Mutating a nanobody against a Choice-of-anchor D domain-containing protein

The target was a Choice-of-anchor D domain-containing protein from Collybiopsis luxurians FD-317 M1.

Target sequence: MSAGNVSQLVVSNHGSFDASMWLIVGPGAAYALNPVIEAGNINVTFDLTTVRALNNGDQFTVRAVSGQGIQANNTTVLTFTRNSTDNARYSVTGIAVAPGISFQGIHPI

Starting nanobody, numbered sequentially along the chain: EVQLVESGGGLVQPGGSLRLSCAASGFKFRRYWMYWVRQAPGKGLEWVSEIDPSGSITKYPQSVRGRFTISRDNAKNTLYLQMNSLRPEDTAVYYCAKPGDGHDSGPYNLYSDVRGQGTLVTVSS

Computed backbone of the complex, before any changes:
């Protein structure tokens, strides 16, 4: 069940590693976003309307991947809606060998 | 200002090898997926290879898989393409390219991504 409709992600990297952010849309459909978020970078915005592989109405979850390939998977399901005026906020935490990610809610842009 | 400068093209016989280089500046190179595209005479742009920020994930279309190898040196802000077993159909201008912020890994908006001036590879006897 989707937590809501969004057109942006806002990610704050409180971890001690550079985080690669991924959208998980379905089986075999995982897409990395550019750029990687440096450790300590706060409120980095990804405009989902620029993600070529993402179609209006697609549901997705968010994953952070460290430079060592270790994944932190968030279980919150979101819906991409191109015209949404809301973003989903995430906090990345931890270290490269033990990364974490938490959903922080949906907020107006 | 983002700048990408390709080099290493030239004339080579079929079966030969070339190594292309792309010098990047004006952005945090090590944070981006980077990719190569090519344009054969009279044709559109064709995606050739891509590599993730760490250098650990590489992708190729079937047309070049097993013959081309993409790599990067993040300390030198340089992207490479090793081309082996070259064929006449590999003749093209080769460009390195930087995706825009927010863009996913994978296929690209040919005219909105930043690319360099290109380097010509001619495979001919």
């Amino acid at each position: 069940m989707s937590a809501g409709n969004v057109s942006q992600l806002v990610v704050s990297n409180h971890g001690s590693f550079d985080a690669s952010m991924w959208l998980i849309v379905g089986p075999g459909a995982a897409y990395a976003l550019n750029p990687v978020i440096e450790a300590g970078n706060i409120n980095v915005t990804f405009d989902l309307t620029t993600v070529r592989a993402l179609n209006n109405g697609d549901q997705f979850t968010v994953r952070a991947v460290s430079g060592q390939g270790i994944q932190a998977n968030n279980t919150t399901v979101l819906t991409f809606t191109r015209n949404s005026t809301d973003n989903a906020r995430y906090s990345v935490t931890g270290i490269a060998v033990a990364p974490g990610i938490s959903f922080q809610g949906i907020h107006p842009i | 200002e983002v700048q990408l400068v390709e080099s290493g093209g030239g004339l080579v016989q079929p079966g030969g090898s070339l190594r292309l280089s792309c010098a990047a500046s004006g952005f945090k190179f090590r944070r981006y997926w980077m990719y190569w595209v090519r344009q054969a005479p009279g044709k559109g742009l064709e995606w050739v290879s891509e590599i993730d920020p760490s250098g650990s994930i590489t992708k190729y279309p079937q047309s070049v898989r097993g013959r081309f190898t993409i790599s990067r040196d993040n300390a030198k802000n340089t992207l490479y393409l090793q081309m082996n077993s070259l064929r006449p159909e590999d003749t093209a201008v080769y460009y390195c390219a930087k995706p825009g912020d927010g863009h996913d890994s994978g296929p690209y908006n040919l005219y909105s991504d930043v690319r360099g001036q290109g380097t010509l590879v001619t495979v001919s006897s």

All structures and binding outcomes here were computed predictions, and none was measured in an experiment.

The first step was H103I in CDR3, where His103 made backbone hydrogen bonds with target Asn34. Predicted affinity was compromised. The variant could not be placed reliably on the target, so the cause was unclear, though a branched isoleucine may have disfavored the backbone shape those bonds needed.

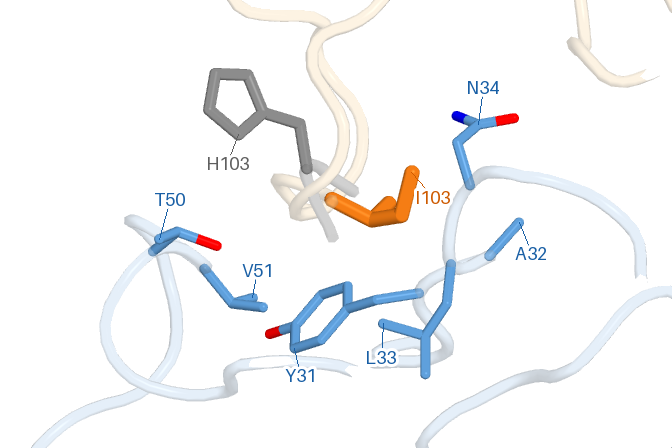
H103I is shown near target Leu33 and Asn34, with the old side chain gray, the new one orange and target residues blue. Each close-up shows one of several predicted models, with close polar atoms joined by dashes; the text follows the consensus of the predictions, so the two can differ.

K28I replaced a CDR1 lysine that formed a salt bridge with target Glu38. Predicted binding went down. No dependable complex emerged, but isoleucine cannot pair with a carboxylate, and the lost charge was a likely cause.

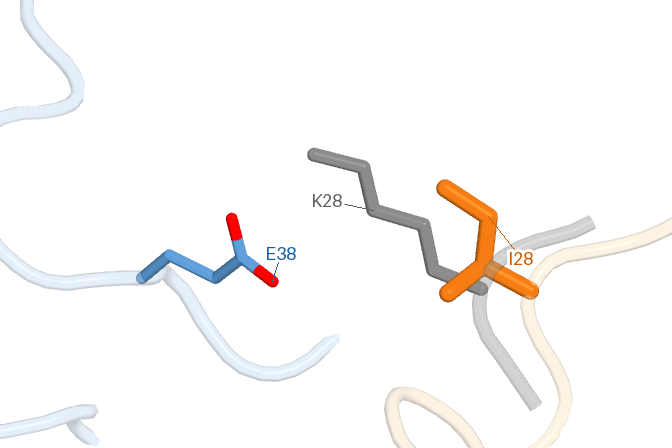
K28I is shown beside target Glu38.

D104E and S105P came together in CDR3. Asp104 touched target Val51 and held target Arg52 by a salt bridge and a hydrogen bond, while Ser105 paired backbones with target Ala32. The variant was predicted to bind less strongly than the current lead, still the starting design. Its placement was uncertain. Proline lacks an amide hydrogen and might have upset the backbone pairing, but either mutation could have been responsible.

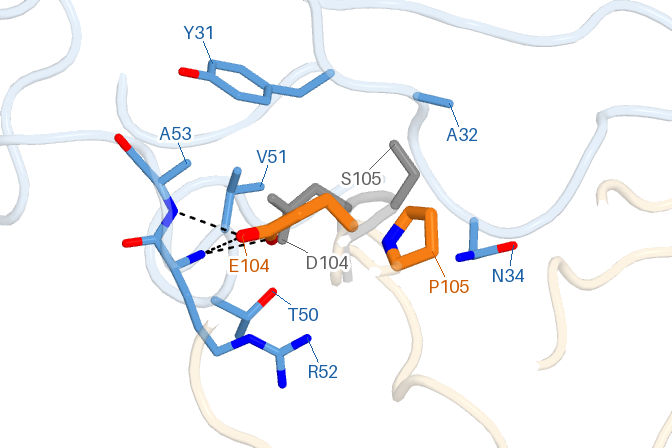
D104E and S105P are shown with target Ala32, Val51 and Arg52.

R31L changed a CDR1 arginine that lay against target Glu38, formed a salt bridge with it and paired backbones with target Val36. Predicted affinity was greatly improved, and the variant became the current lead. Leu31 kept the backbone bond and the Glu38 contact while adding packing against Val36. Covering that nonpolar side chain was probably worth more than the salt bridge.

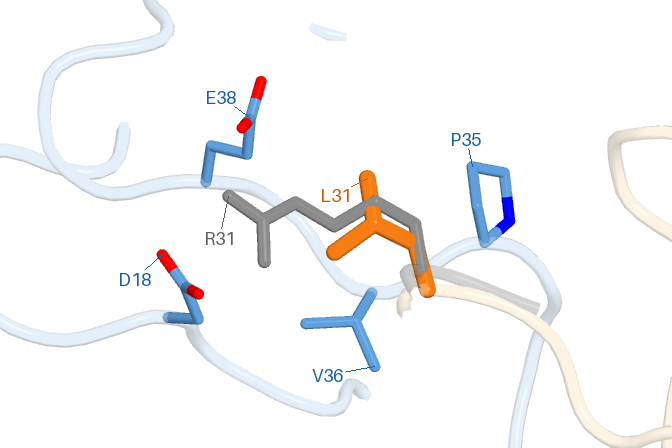
R31L is shown with target Pro35, Val36 and Glu38.

The next step combined L31F with G100A. Leu31 rested on target Val36 and Glu38, and Gly100 in CDR3 grazed target Asn34. Computed binding fell sharply, with no trustworthy structure to inspect. Both mutations added bulk, so crowding at either site was plausible.

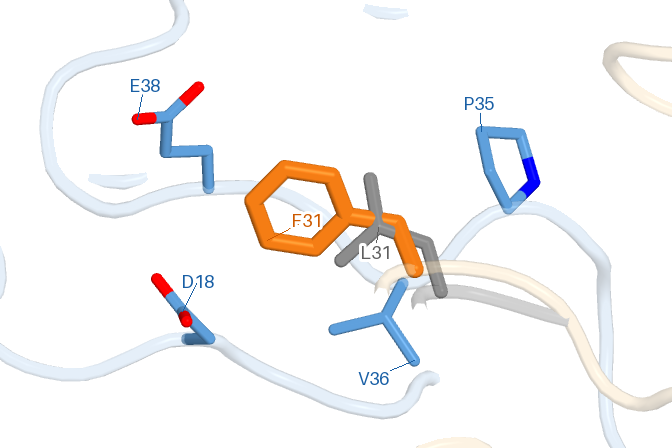
L31F is shown near target Val36 and Glu38.

W33I was paired with P99Y. Trp33 in CDR1 lay against target Trp22, Ala32 and Asn34, with a backbone hydrogen bond to the last, which Pro99 in CDR3 also touched. The variant was expected to bind far less strongly than the current lead. Its contacts could not be established. Losing the broad indole surface or replacing a rigid proline with a large ring could each have done harm.

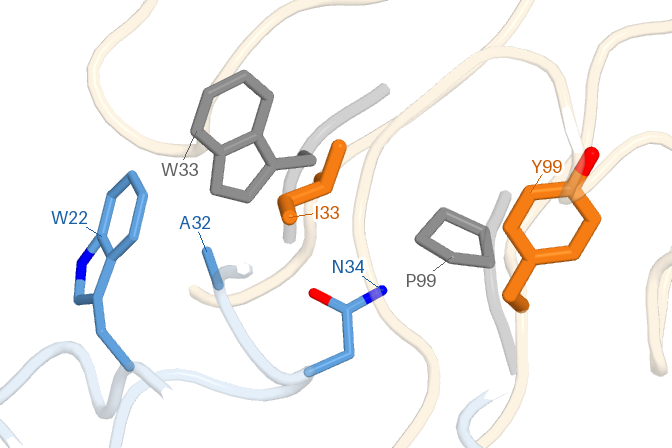
W33I and P99Y are shown with target Trp22, Ala32 and Asn34.

D104R and Y108G followed in CDR3. Asp104 now contacted target Val51, Arg52 and Ala53, including the salt bridge to Arg52, and Tyr108 leaned on the latter two. Predicted affinity was severely compromised. Arg104 lay against target Tyr31 and Ala32 instead, and Gly108 made no lasting contact. Charge reversal near Arg52 and removal of the ring were both possible causes.

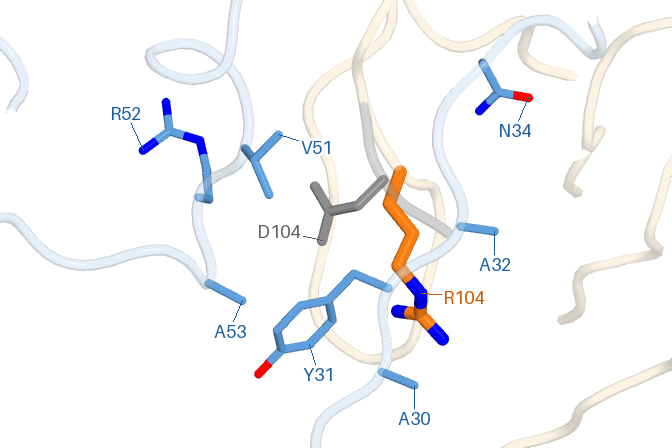
D104R is shown with target Tyr31, Ala32 and Arg52.

Another CDR3 step joined D101F with Y108F. Asp101 only brushed target Asn34, Pro35 and Thr50, while Tyr108 rested on target Arg52 and Ala53. Predicted binding rose sharply, and both mutations joined R31L in the current lead. Phe101 packed against target Pro35 and Phe46, whereas Phe108 scarcely reached Arg52. The new hydrophobic contact at 101 seemed the likelier source of the gain, but neither mutation was tested alone.

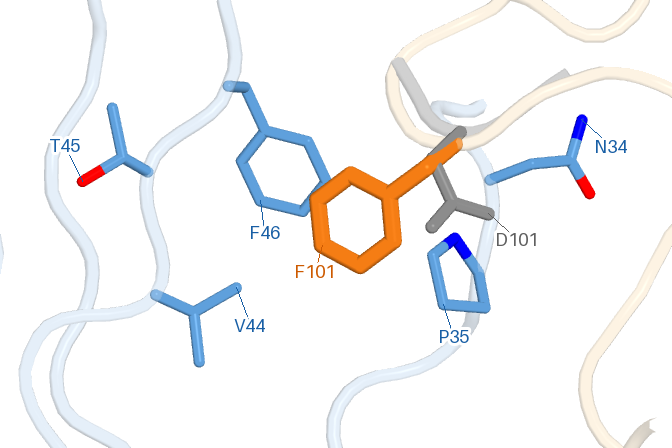
D101F is shown with target Pro35 and Phe46.

G100Y put a large ring on the binder glycine that skimmed target Asn34. The variant was modelled as binding far more weakly than the current lead. Tyr100 reached target Thr50, and the nanobody shifted, gaining backbone hydrogen bonds to target Asn34 and Ala32. However, binder Pro99 lost its packing on Asn34, and Phe101 left target Pro35 and Phe46. The new contacts apparently could not repay those losses.

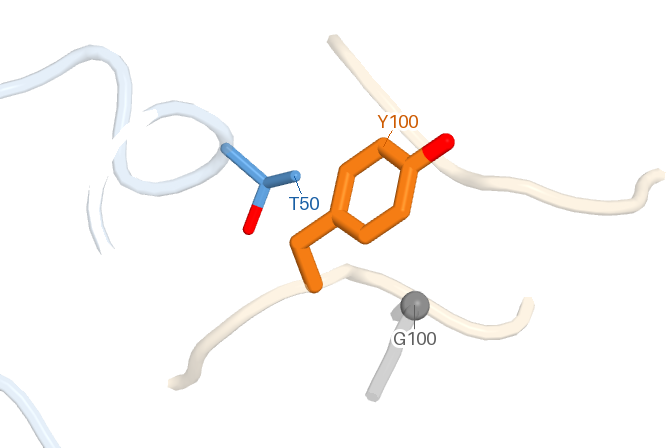
G100Y is shown near target Thr50, with the old binder laid onto the new pose.

L31R restored the original arginine in place of the leucine covering target Val36 and Glu38. Predicted affinity was badly compromised, and no reliable complex was obtained. This agreed with the earlier single mutation, suggesting that leucine's packing still mattered after CDR3 had changed.

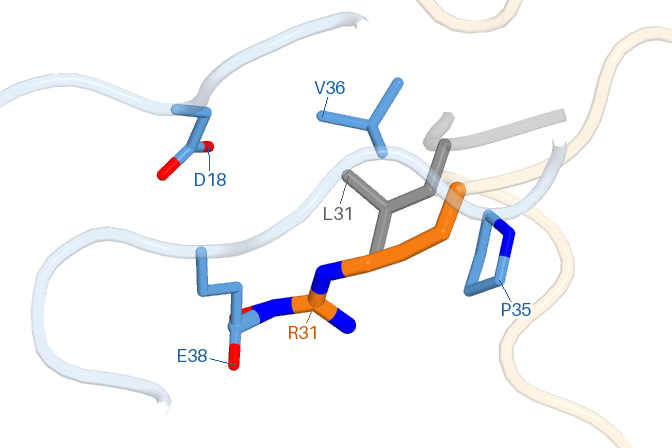
L31R is shown with target Asp18, Val36 and Glu38.

P107M altered a CDR3 proline that had no consistent contact with the target. Computed binding dropped steeply. Met107 gained packing and a backbone hydrogen bond with target Arg52, and binder Asp104 met target Ala53. Binder Phe101 paired backbones with target Asn34 but left Pro35, while binder Gly102 and His103 lost their own pairing with Asn34. The proline had probably helped by shaping the loop.

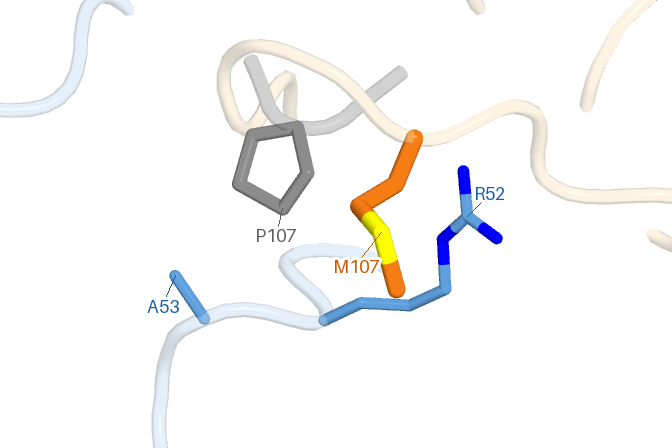
P107M is shown beside target Arg52 and Ala53.

D104I replaced an aspartate that, in the current lead, touched target Val51 and hydrogen-bonded to the backbones of Arg52 and Ala53, without its earlier salt bridge. The variant was predicted to bind more strongly and became the current lead. Ile104 settled against target Tyr31, Ala32, Val51 and Ala53, and binder Phe108 gained contact with that tyrosine. This largely nonpolar patch seemed to suit a hydrocarbon side chain better than a charged one.

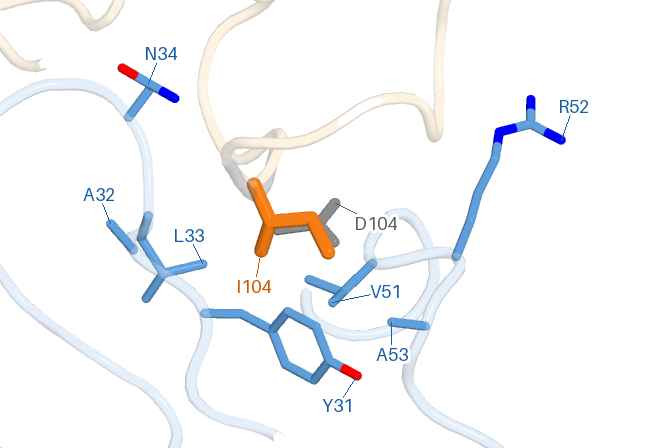
D104I is shown among target Tyr31, Ala32, Val51 and Ala53.

K28R came with S105Y. Lys28 lay against target Glu38 in a salt bridge, and Ser105 paired backbones with target Ala32. Predicted affinity was greatly reduced, and the binding geometry was unresolved. Arginine preserved the charge, but its different shape or the bulk of Tyr105 might have interfered.

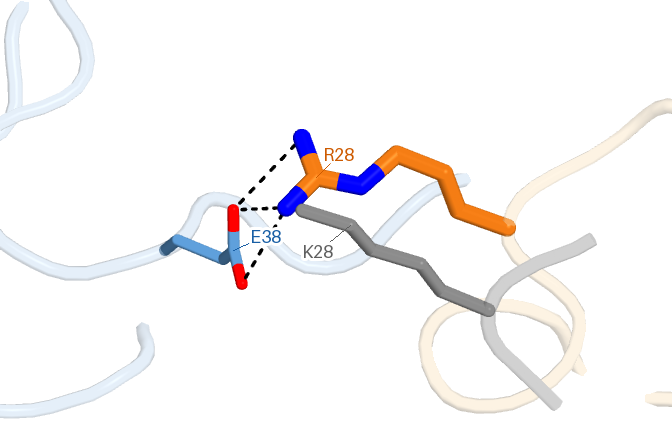
K28R is shown beside target Glu38.

Y32V shrank a CDR1 tyrosine that rested on target Asn34 and Pro35. Predicted binding was far down. No credible placement was found, but aromatic rings often stack well on proline, and valine was probably too short to supply that surface.

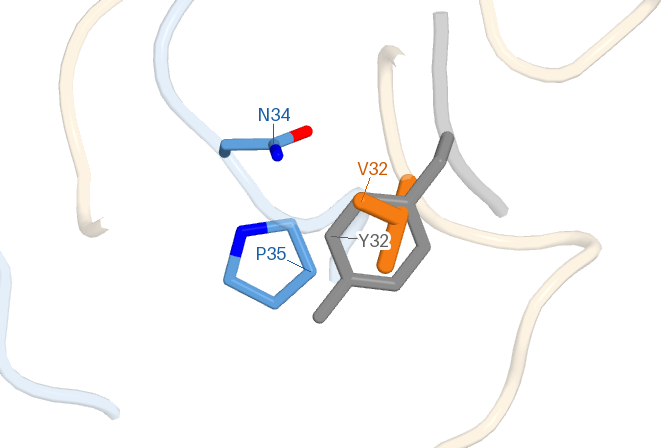
Y32V is shown with target Asn34 and Pro35.

R30K and I104K were made together. Arg30 in CDR1 formed salt bridges with target Asp18 and Glu38, and Ile104 occupied the patch around target Val51. The variant was expected to bind much less strongly than the current lead. Without a dependable structure, two explanations remained open: lysine may have bridged two acids less well at 30, or brought an unwelcome charge to the patch at 104.

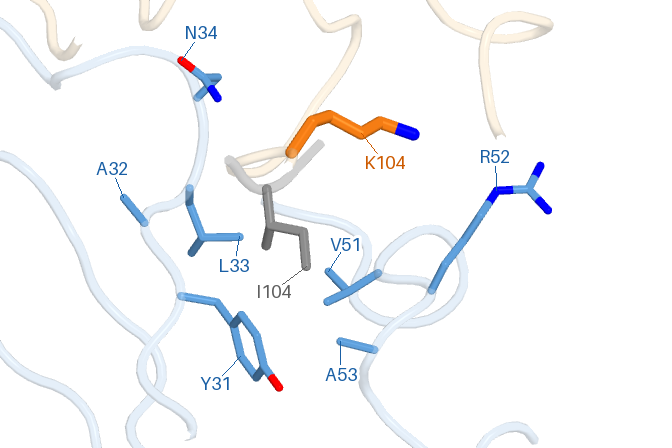
I104K is shown near target Tyr31, Val51 and Arg52, with the variant laid onto the earlier design's pose.

L31I and I104L exchanged isomers. Binder Leu31 touched target Val36 and Glu38, and Ile104 touched target Tyr31, Ala32, Val51 and Ala53. Predicted affinity was heavily compromised. Ile31 kept the backbone bond but packed against target Pro35 in place of Val36. Leu104 gained target Leu33 and lost both alanines, while binder Asn109 met target Arg52. Side-chain shape seemed to matter beyond hydrophobicity at one or both sites.

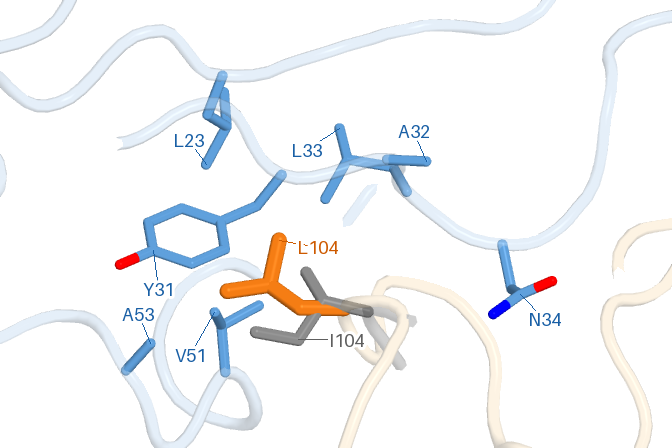
I104L is shown with target Tyr31, Leu33 and Val51.

R30K was then combined with P99L. Arg30 bridged target Asp18 and Glu38, and Pro99 sat against target Asn34. Computed binding fell a long way. Lys30 and Leu99 only grazed Glu38 and Asn34, respectively. The nanobody shifted, Phe101 lost target Pro35 and Phe46, and Gly102 lost its backbone bond to target Asn34. Either mutation might have unseated it.

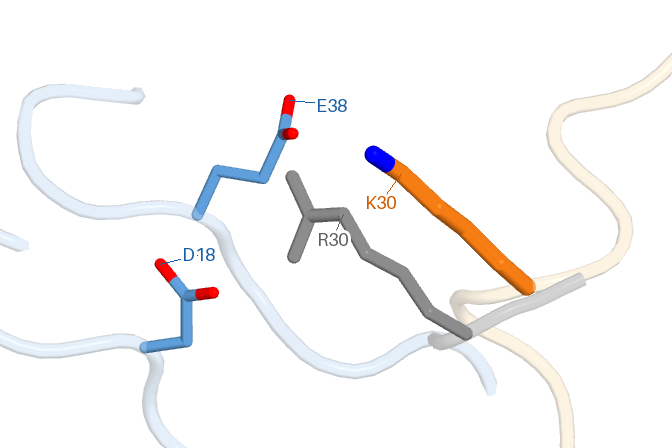
R30K is shown with target Asp18 and Glu38.

K28L replaced the binder lysine that packed and formed a salt bridge with target Glu38. The variant was predicted to bind far less strongly than the current lead. It could not be positioned with confidence, but together with K28I it suggested that a nonpolar side chain could not substitute for this charge pair.

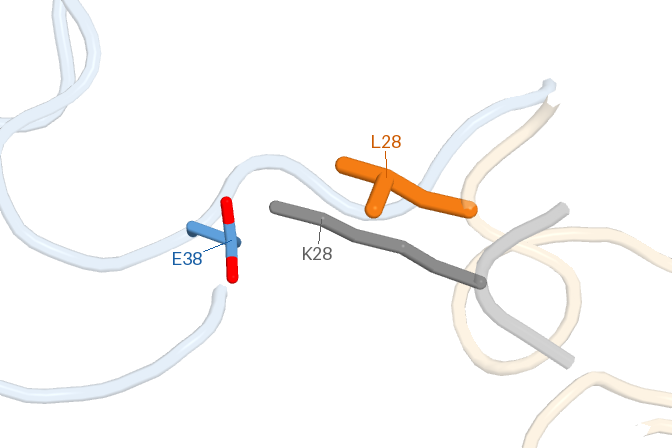
K28L is shown next to target Glu38.

The best design overall carried R31L, D101F, D104I and Y108F. It was predicted to bind far better than the start, with a confidently modelled interface.

Final sequence: EVQLVESGGGLVQPGGSLRLSCAASGFKFRLYWMYWVRQAPGKGLEWVSEIDPSGSITKYPQSVRGRFTISRDNAKNTLYLQMNSLRPEDTAVYYCAKPGFGHISGPFNLYSDVRGQGTLVTVSS

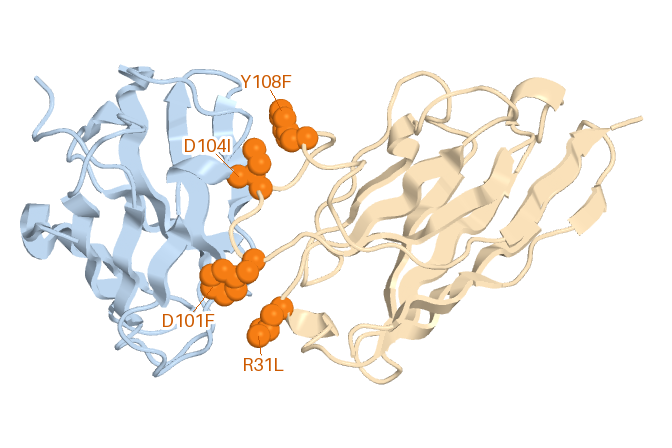
The whole final complex is shown with the target pale blue, the binder pale orange and the side chains that differ from the start as orange spheres.

For this target, the predictions favored well-fitted nonpolar side chains around a run of backbone hydrogen bonds. Binder residues 31, 33, 102, 103 and 105 supplied those bonds to target Ala32, Asn34 and Val36. Leucine suited binder position 31 against target Val36, and isoleucine suited 104 against target Tyr31, Ala32, Val51 and Ala53. Phenylalanines at 101 and 108 were favored as a pair, the first on target Pro35 and Phe46, the second on target Tyr31 and Ala53.

The predictions also favored keeping the binder's aromatic Tyr32 and its positive Lys28 opposite target Glu38. Binder Trp33, Pro99 and the doubly salt-bridged Arg30 looked worth keeping too, although they were only changed alongside other mutations. The changes to avoid were nonpolar residues at 28, a small side chain at 32, arginine at 31, and replacements at Gly100, His103 or Pro107 that risked reshaping CDR3, where a new contact could cost more valuable existing ones.